Side-chain replacements in a minibinder against a DUF4442 domain-containing protein

The target is a DUF4442 domain-containing protein, modelled with this sequence: MTKSNRLSKLVKATARLPQGIRTALLSKTFGRIVPMVGSARIRYEQVSHDQVIVSMANHKAIQNHIGQVHACAMALLAETATGFVTAMNVPDSAIVLIKSIKIDYKRPTKGAMRAVATLTPEQQQLMQNREKGETLVQVSVTDESGEEPIQCEMLWAWITKSQLSNKTKA

The starting minibinder has this sequence: MLTEEQKKKMKEVYEEVREILKEMIKDAKKAFGDDGGLPSDEELKEISVSVLVEAYKKYRKEIKEIFKN

The predicted pose of the binder on its target:
């Protein structure tokens, strides 16, 4: 059983739009809210409680010195997918924070990239039923070769906003 | 040409999305302070319109009228 939060209600509301318009709305909106995501022109292709798919074209602004996708842009793509799927599940009283990013860069990239983040039912329940916690969020990152140029460990945490506010009072 | 039902549905979706975003942005400002950079209500409205205009270039003027107020 999946509990809703404000982000998931927003995503559900967009489901009434044709898919191309839905993707454009989500991508423009969250690219404005998270400016680095907007600058990278990351697109939200599919969003649900158990899966988020994002994509990124190999455009000039995110290229390295040899015209391939920059190492940090690849990290941003994976972080975007895993962060959004985490945010879909935590209670509205919480915020999500990346705790660690570990990436093995295995081969040069070819063309555009795609990240697929997934959550198990157990992870969804953990996020929905606890005020705070942390978990490694599974993500698969592929390019136009069909291979995985990177392997990632994305450790996400959530804490209550009140806990965050208490930490900043000192 | 967009039908009247399509126009109404598009407006309803964007108003619902905008209202939810306004509450989320309010909470973010409360938790993290307002250092700027978070979109205003007017910017959210403009984002919604620009998305539709890009998707339906043929109907650009008609779409802009739907979200004028």
């Amino acid at each position: 059983m999946t509990k809703s939060n404000r982000l998931s209600k927003l995503v559900k509301a967009t489901a009434r739009l044709p898919q191309g318009i839905r993707t454009a709305l989500l991508s423009k909106t969250f690219g404005r809210i998270v400016p680095m995501v907007g600058s990278a022109r990351i697109r939200y292709e599919q969003v649900s409680h158990d899966q988020v798919i994002v994509s990124m074209a190999n455009h000039k602004a995110i290229q390295n010195h040899i015209g391939q996708v920059h190492a940090c842009a690849m990290a941003l793509l994976a972080e975007t997918a895993t962060g959004f799927v985490t945010a879909m599940n935590v209670p509205d009283s919480a915020i999500v924070l990346i705790k660690s990013i570990k990436i093995d860069y295995k081969r040069p990239t070819k063309g555009a990239m795609r990240a697929v983040a997934t959550l198990t039912p157990e992870q969804q329940q953990l996020m929905q039923n606890r005020e705070k916690g942390e978990t490694l969020v599974q993500v698969s990152v592929t390019d136009e070769s069909g291979e995985e140029p990177i392997q990632c460990e994305m450790l996400w945490a959530w804490i209550t906003k009140s806990q965050l506010s208490n930490k900043t009072k000192a | 040409m967009l039908t009247e039902e399509q126009k109404k549905k598009m407006k309803e979706v964007y108003e619902e999305v905008r209202e939810i975003l306004k509450e989320m942005i309010k909470d973010a400002k409360k938790a993290f302070g307002d250092d700027g950079g978070l979109p205003s209500d007017e910017e959210l409205k403009e984002i919604s319109v620009s998305v539709l205009v890009e998707a339906y270039k043929k109907y650009r003027k008609e779409i802009k009228e739907i979200f004028k107020n």

Every structure and every effect on binding described here is a computational prediction, not a measurement.

The first candidate, V53→S, comes out ahead of the starting design in the prediction. Position 53 lies in the binder's second helix, and neither valine nor serine keeps up a contact with the target, so the contacts do not explain the gain. This candidate becomes the parent, the best design so far, from which new candidates are made and against which they are judged.

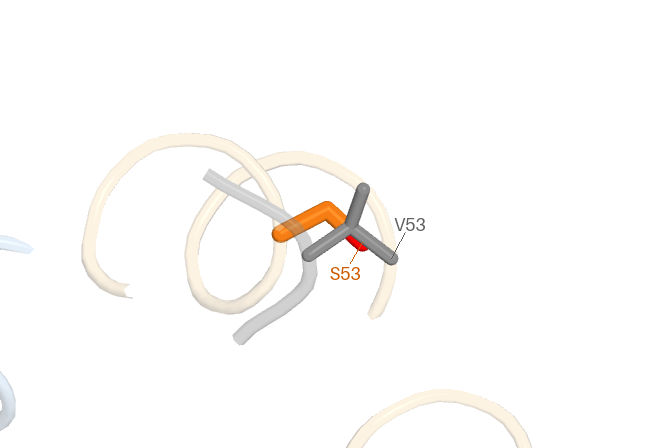
V53→S, with the old side chain in gray and the new in orange; target residues, blue in close-ups, are too distant to be drawn here. The close-ups each come from a single predicted structure, whose polar contacts are dashed; the description keeps to bonds found in a majority of the models.

I47→G/Y56→S brings a large predicted loss. In the parent, I47 of the second helix lies against target K28 and R32, whereas glycine only grazes K28, and the salt bridge from binder E54 to that lysine disappears. Position 56 has no lasting contact in either design. Glycine, which removes a hydrophobic side chain and tends to weaken helices, is thus the likelier cause, though it is not tested alone. Neither replacement is kept.

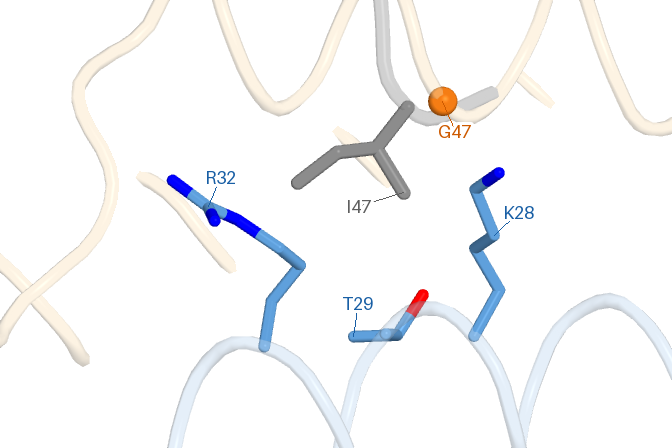
I47→G beside target K28, T29 and R32.

A31→N/E43→M is predicted to boost binding greatly. Asparagine 31, in the first helix, rests against target K161 as alanine did, while position 43, in the second, exchanges a salt bridge with target R32 for packing against it. Elsewhere, binder E12 and D27 gain salt bridges to target R16 and K161, respectively, and some packing is lost. Methionine may suit the hydrocarbon stretch of the arginine side chain, but the credit cannot be divided between the replacements. Both pass into the new parent.

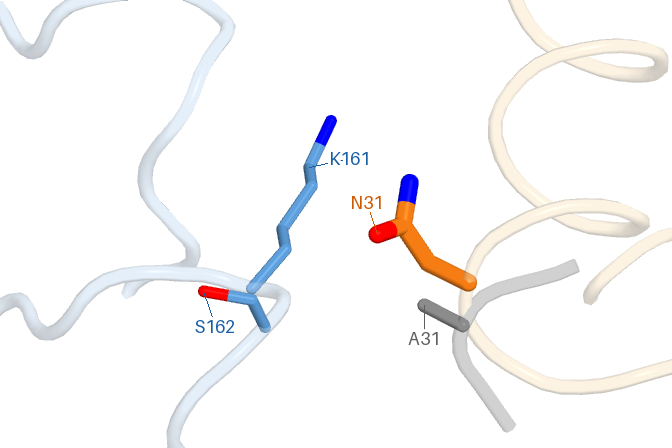
A31→N with target K161 and S162.

With F32→E/L52→V, the candidate comes out far behind in the prediction and is discarded. It cannot be placed reliably on the target, so only the old contacts offer guidance. Binder F32 sits among target I95, K161 and L164, and binder L52 meets target I21. A charge in the largely nonpolar setting of position 32 would plausibly be costly, and the shorter valine may also lose its reach.

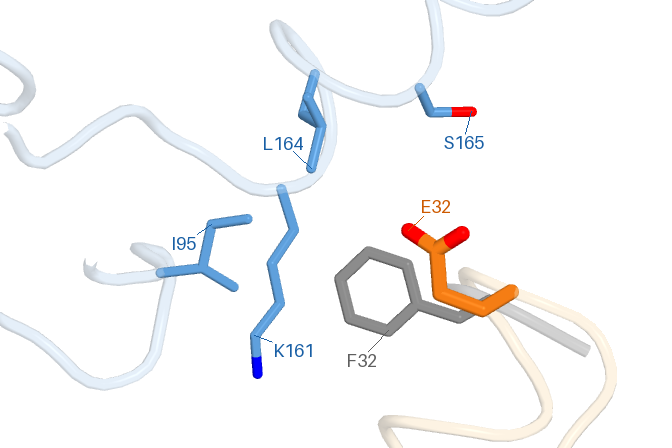
F32→E with target I95, K161, L164 and S165.

The single replacement Y59→D yields a predicted gain and is carried forward. This binder loop position has no persistent target contact before or after. In the second helix, however, S50 gains a hydrogen bond and E54 a salt bridge, both to target K28, while binder V51 leaves target L25. The benefit may therefore be indirect, arising from a small change in how that helix sits.

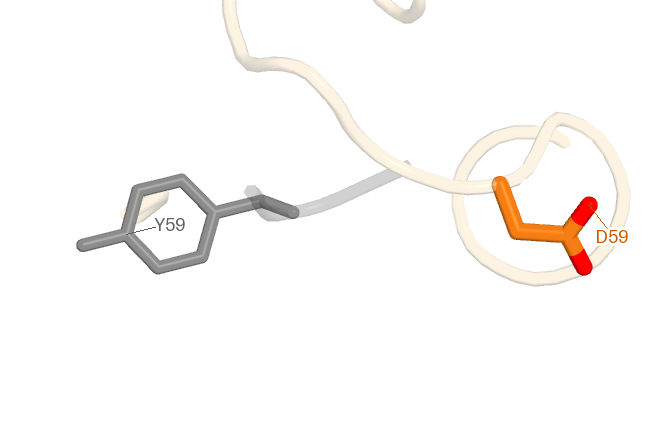
Y59→D, with the old binder laid onto the new pose and no target residue near enough to draw.

D27→S/P39→L is predicted to diminish binding sharply. Binder D27, in the first helix, forms salt bridges with target R6 and K161; serine offers just a hydrogen bond to R6. Leucine at loop position 39 keeps proline's contact with target I33 and adds R32, yet binder F32 loses its hold on target K161, L164 and S165. The missing negative charge, a less rigid loop, or both could be responsible. The parent stands.

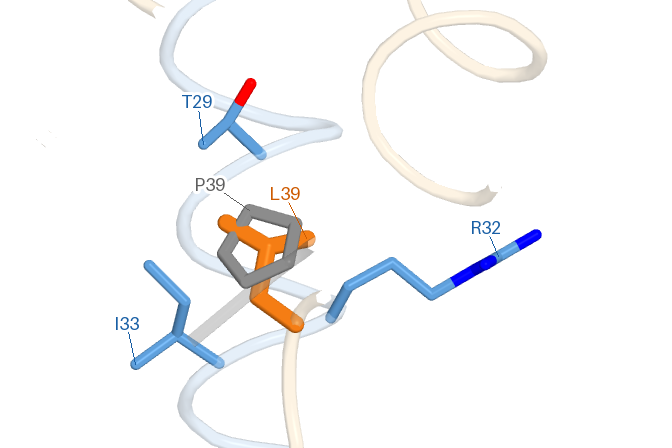
P39→L near target T29, R32 and I33.

A large predicted loss follows from V13→L/D27→L, which is not retained. Leucine 27 touches target R6 and L10 but cannot form aspartate's salt bridges. Position 13 moves from target R16 and L17 to I21 as the binder shifts, and other residues of the first helix change partners too. This second loss without D27 suggests that its charge helps to position the helix, although the bulkier residue at 13 could also drive the shift.

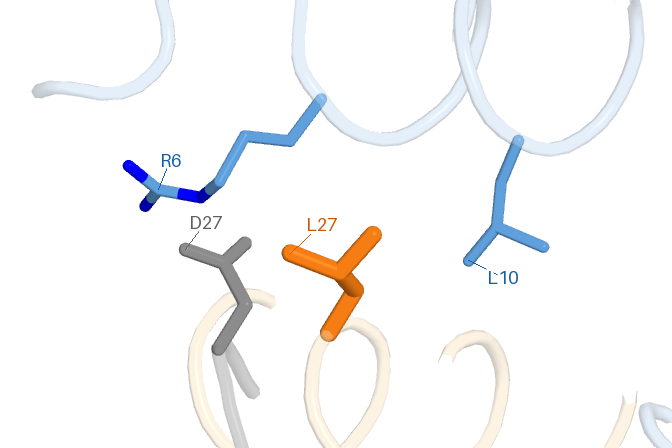
D27→L with target R6 and L10, the old binder laid onto the new pose.

L44→M/L52→F, both in the second helix, comes out ahead in the prediction. Where leucine 52 reached only target I21, phenylalanine spans L17 and I21. Methionine 44 stays marginal, brushing target L25 as well as T29. Binder V13 gains target A13 and T14, and binder I47 gains target T29, though the salt bridge from binder E54 is lost. Fuller coverage of a hydrophobic patch by the aromatic ring is a reasonable explanation, but neither replacement is isolated. The candidate becomes the parent.

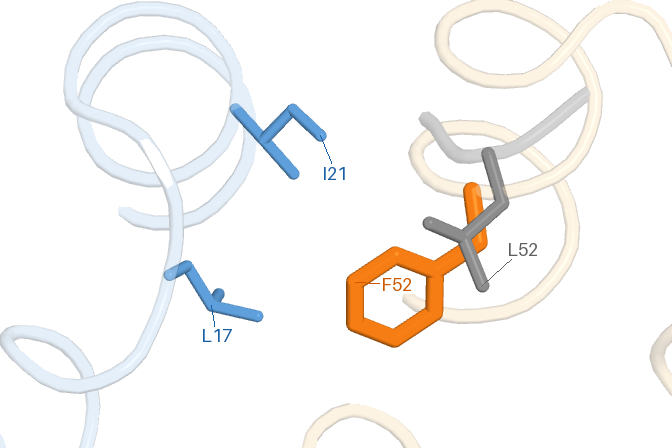
L52→F with target L17 and I21.

V17→T leaves predicted binding essentially unchanged. Threonine, a branched residue shaped much like valine, preserves this first-helix position's contact with target L10, although binder V13 slips away from target A13 and R16. The hydroxyl appears to be tolerated without adding anything, and valine stays.

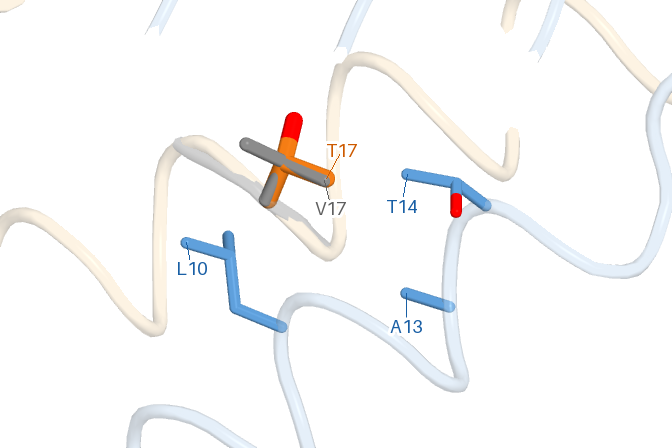
V17→T facing target L10, A13 and T14.

E12→Y/I20→L comes out level with the parent in the prediction and is not adopted. In the first helix, tyrosine 12 trades the salt bridge to target R16 for a hydrogen bond and lies against both A13 and R16; binder E16 also loses its bridge to that arginine. Leucine 20 meets target R6, K9 and L10, just as isoleucine does. The tyrosine's new contacts may offset the lost charge pairs.

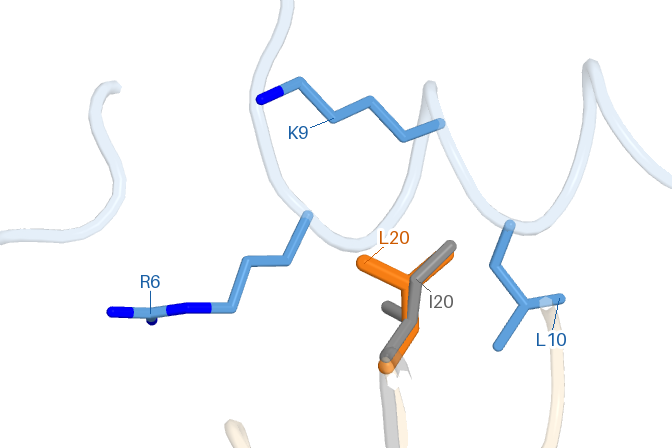
I20→L with target R6, K9 and L10.

For E12→L/I20→V there is neither a predicted gain nor a loss, and the parent is kept. Leucine 12 leans on target R16 in place of the salt bridge, and the smaller valine 20 retains target R6 and L10 but no longer reaches K9. Neither the charge at 12 nor the contact with that lysine appears essential.

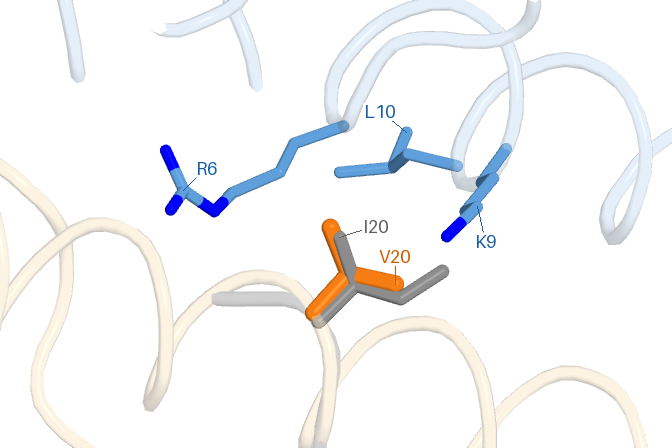
I20→V with target R6, K9 and L10.

I47→Q/F52→T falls far behind in the prediction and is dropped. No dependable bound arrangement emerges for it. In the parent, I47 lies across target K28, T29 and R32, and F52 covers target L17 and I21. Making both positions polar probably strips the second helix of much of its hydrophobic grip, though their separate shares are unknown.

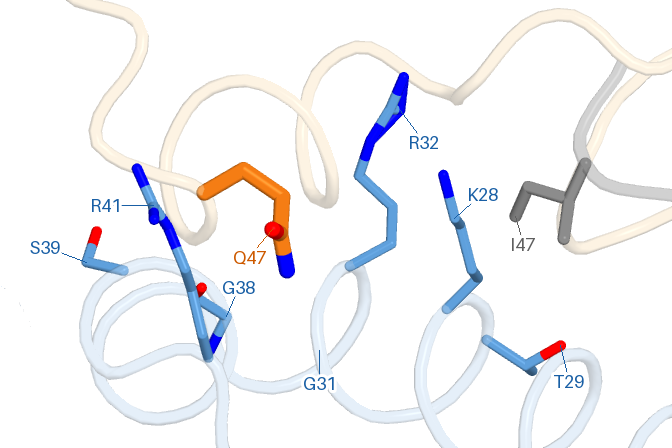
I47→Q laid onto the parent's pose, with target residues including K28, T29 and R32.

The replacement V13→Y makes no appreciable difference to predicted binding. Tyrosine keeps valine's contacts with target A13, T14 and L17 and exchanges R16 for L25. Meanwhile, packing is lost between binder D27 and target R6 and between binder I47 and target T29. The site seems able to house a large ring, but with no net benefit, so valine remains.

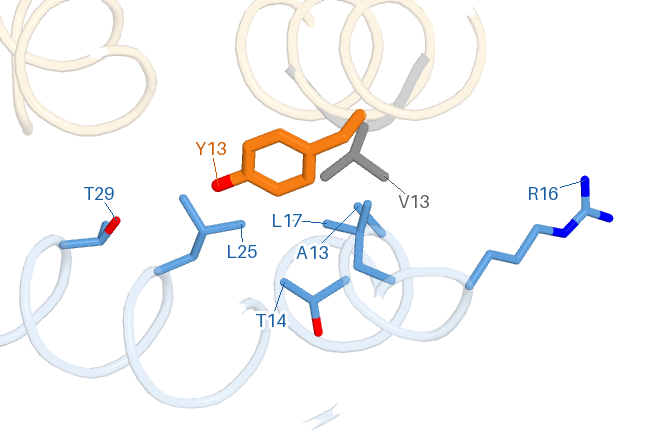
V13→Y among target A13, T14, R16, L17, L25 and T29.

Made alone, I20→L is neutral in the prediction and is not carried forward. Leucine contacts the same target residues as isoleucine, R6, K9 and L10, which suggests that this surface is indifferent to where the side chain branches.

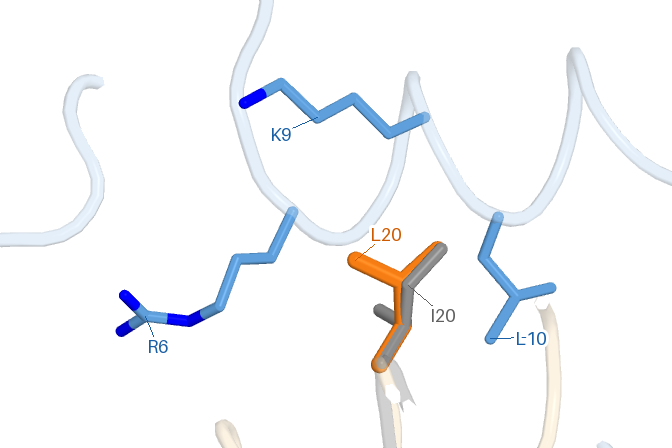
The single replacement I20→L beside target R6, K9 and L10.

I20→V on its own comes out even with the parent in the prediction. Valine again holds target R6 and L10 and gives up K9. All three aliphatic residues tried here share the first two contacts, so these may be the ones that matter. Isoleucine is retained.

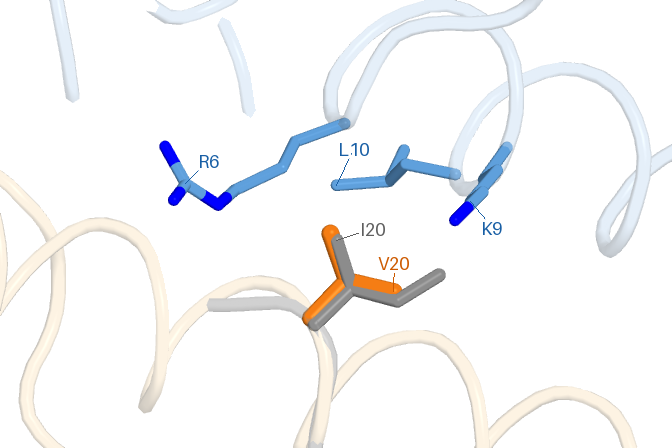
The single replacement I20→V beside target R6, K9 and L10.

E23→Y/F52→L is predicted to diminish binding severely. Binder E23, in the first helix, only skims target R6, but tyrosine settles against target L10 and A13 with the binder in a different orientation. Leucine 52 keeps none of phenylalanine's contacts with target L17 and I21. Since earlier parents carried leucine there and still reached I21, losing the ring may not be the whole cause; tyrosine may favor a competing arrangement. Both replacements are set aside.

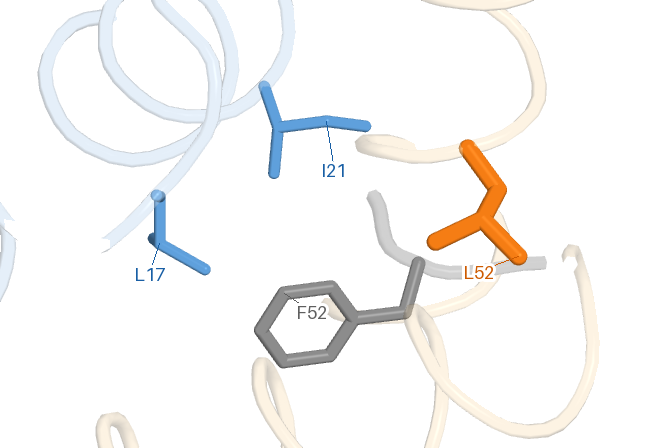
F52→L with target L17 and I21.

E12→M/P39→A gives a predicted loss, leaving the parent in place. Methionine 12 lies along target R16 without the salt bridge, and alanine 39 loses proline's contact with target I33. Binder V13, L21 and D27 also shed some packing, despite new polar contacts elsewhere. Because position 12 has accepted tyrosine and leucine, suspicion falls on the removal of proline, which may both shape the loop and supply nonpolar surface.

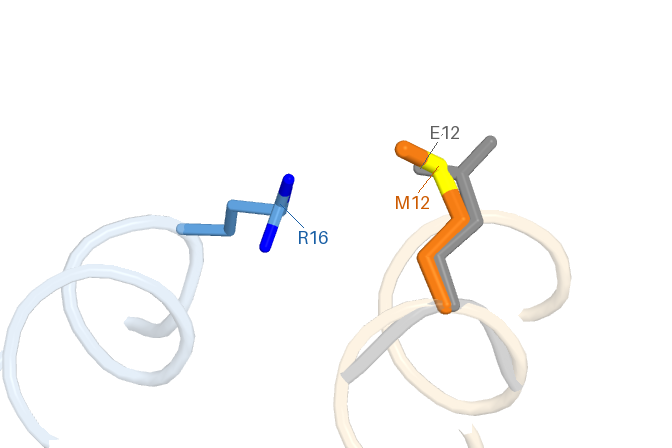
E12→M next to target R16.

With E23→I/N31→Y, predicted binding stays about the same. Isoleucine 23 makes firmer contact with target R6 than glutamate does, while binder D27 ceases to pack against that arginine. Tyrosine 31 extends from target K161 to S162 and S165, with a backbone hydrogen bond to S165. Extra contact here apparently brings no net advantage, and the pair is not kept.

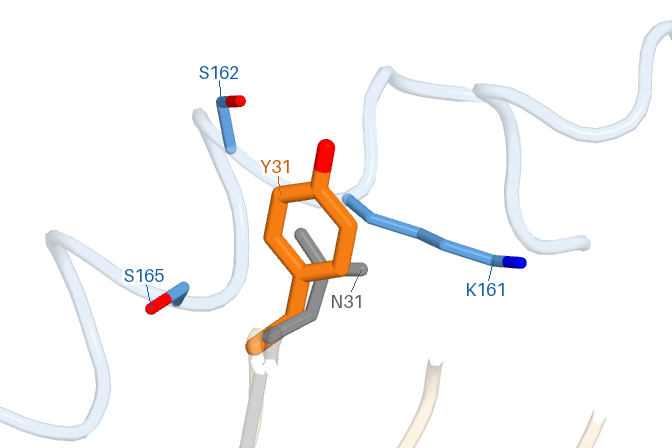
N31→Y with target K161, S162 and S165.

A55→L comes out behind in the prediction and is rejected. Alanine and leucine at this second-helix position both touch target I21, and binder N31 even gains a backbone hydrogen bond to target S165, so the contacts do not account for the loss. One possibility is that the larger side chain crowds a closely fitting spot.

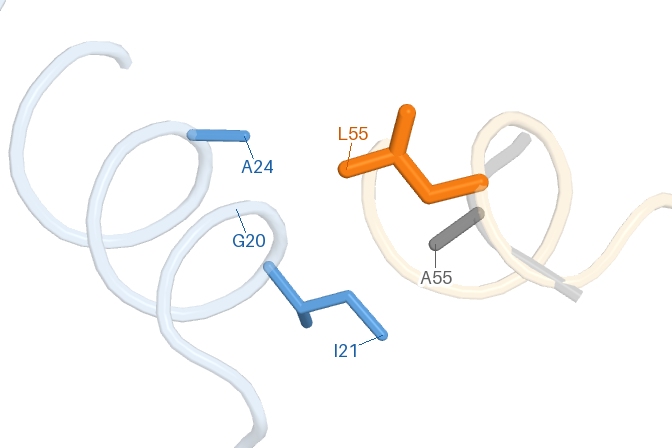
A55→L near target G20, I21 and A24.

The best design overall is the parent established by L44→M/L52→F. It carries A31→N/E43→M/L44→M/L52→F/V53→S/Y59→D, comes out far ahead of the starting design in the prediction, and has a confidently modelled interface. Its sequence is: MLTEEQKKKMKEVYEEVREILKEMIKDAKKNFGDDGGLPSDEMMKEISVSVFSEAYKKDRKEIKEIFKN

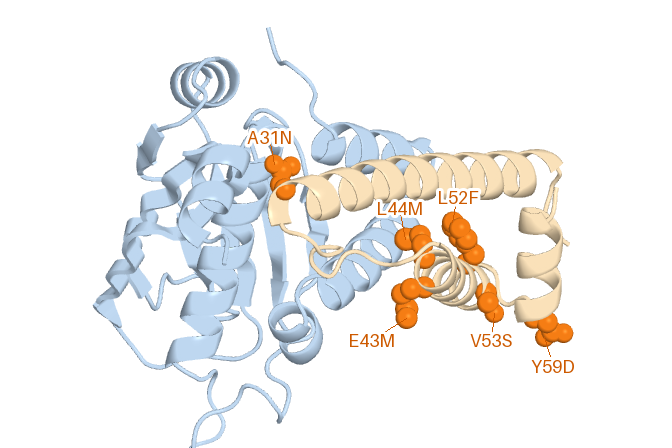
The final complex, with the target in pale blue, the binder in pale orange and the side chains that differ from the start as orange spheres.

Taken together, the predictions favor a binder that covers this target's hydrophobic residues with two helices and a connecting loop, and sets acidic groups beside some of its basic ones. On the first helix, binder V13 covers target A13, T14 and L17, while binder V17, I20 and L21 gather around target L10. This stretch is permissive, accepting tyrosine at 13, threonine at 17, leucine or valine at 20 and an uncharged residue at 12, though none improves on the parent. Farther along, the favored designs keep aspartate at 27, between target R6 and K161, and phenylalanine at 32, against target I95 and L164. In the loop they keep proline 39 against target I33.

On the second helix, the predictions favor hydrophobic side chains: methionine 43 along target R32, isoleucine 47 and valine 51 around target K28, an aromatic ring at 52 over target L17 and I21, and a small residue at 55. Serine 53 and aspartate 59 each bring a predicted gain without steady target contact. The predictions disfavor enlarging binder A55 to leucine, and they disfavor candidates that remove the charge at 27, replace proline 39, put glycine at 47, or make 32, 47 or 52 polar. Apart from positions 53, 55 and 59, the predicted gains and losses all come from paired replacements, so assigning them to single residues remains an inference.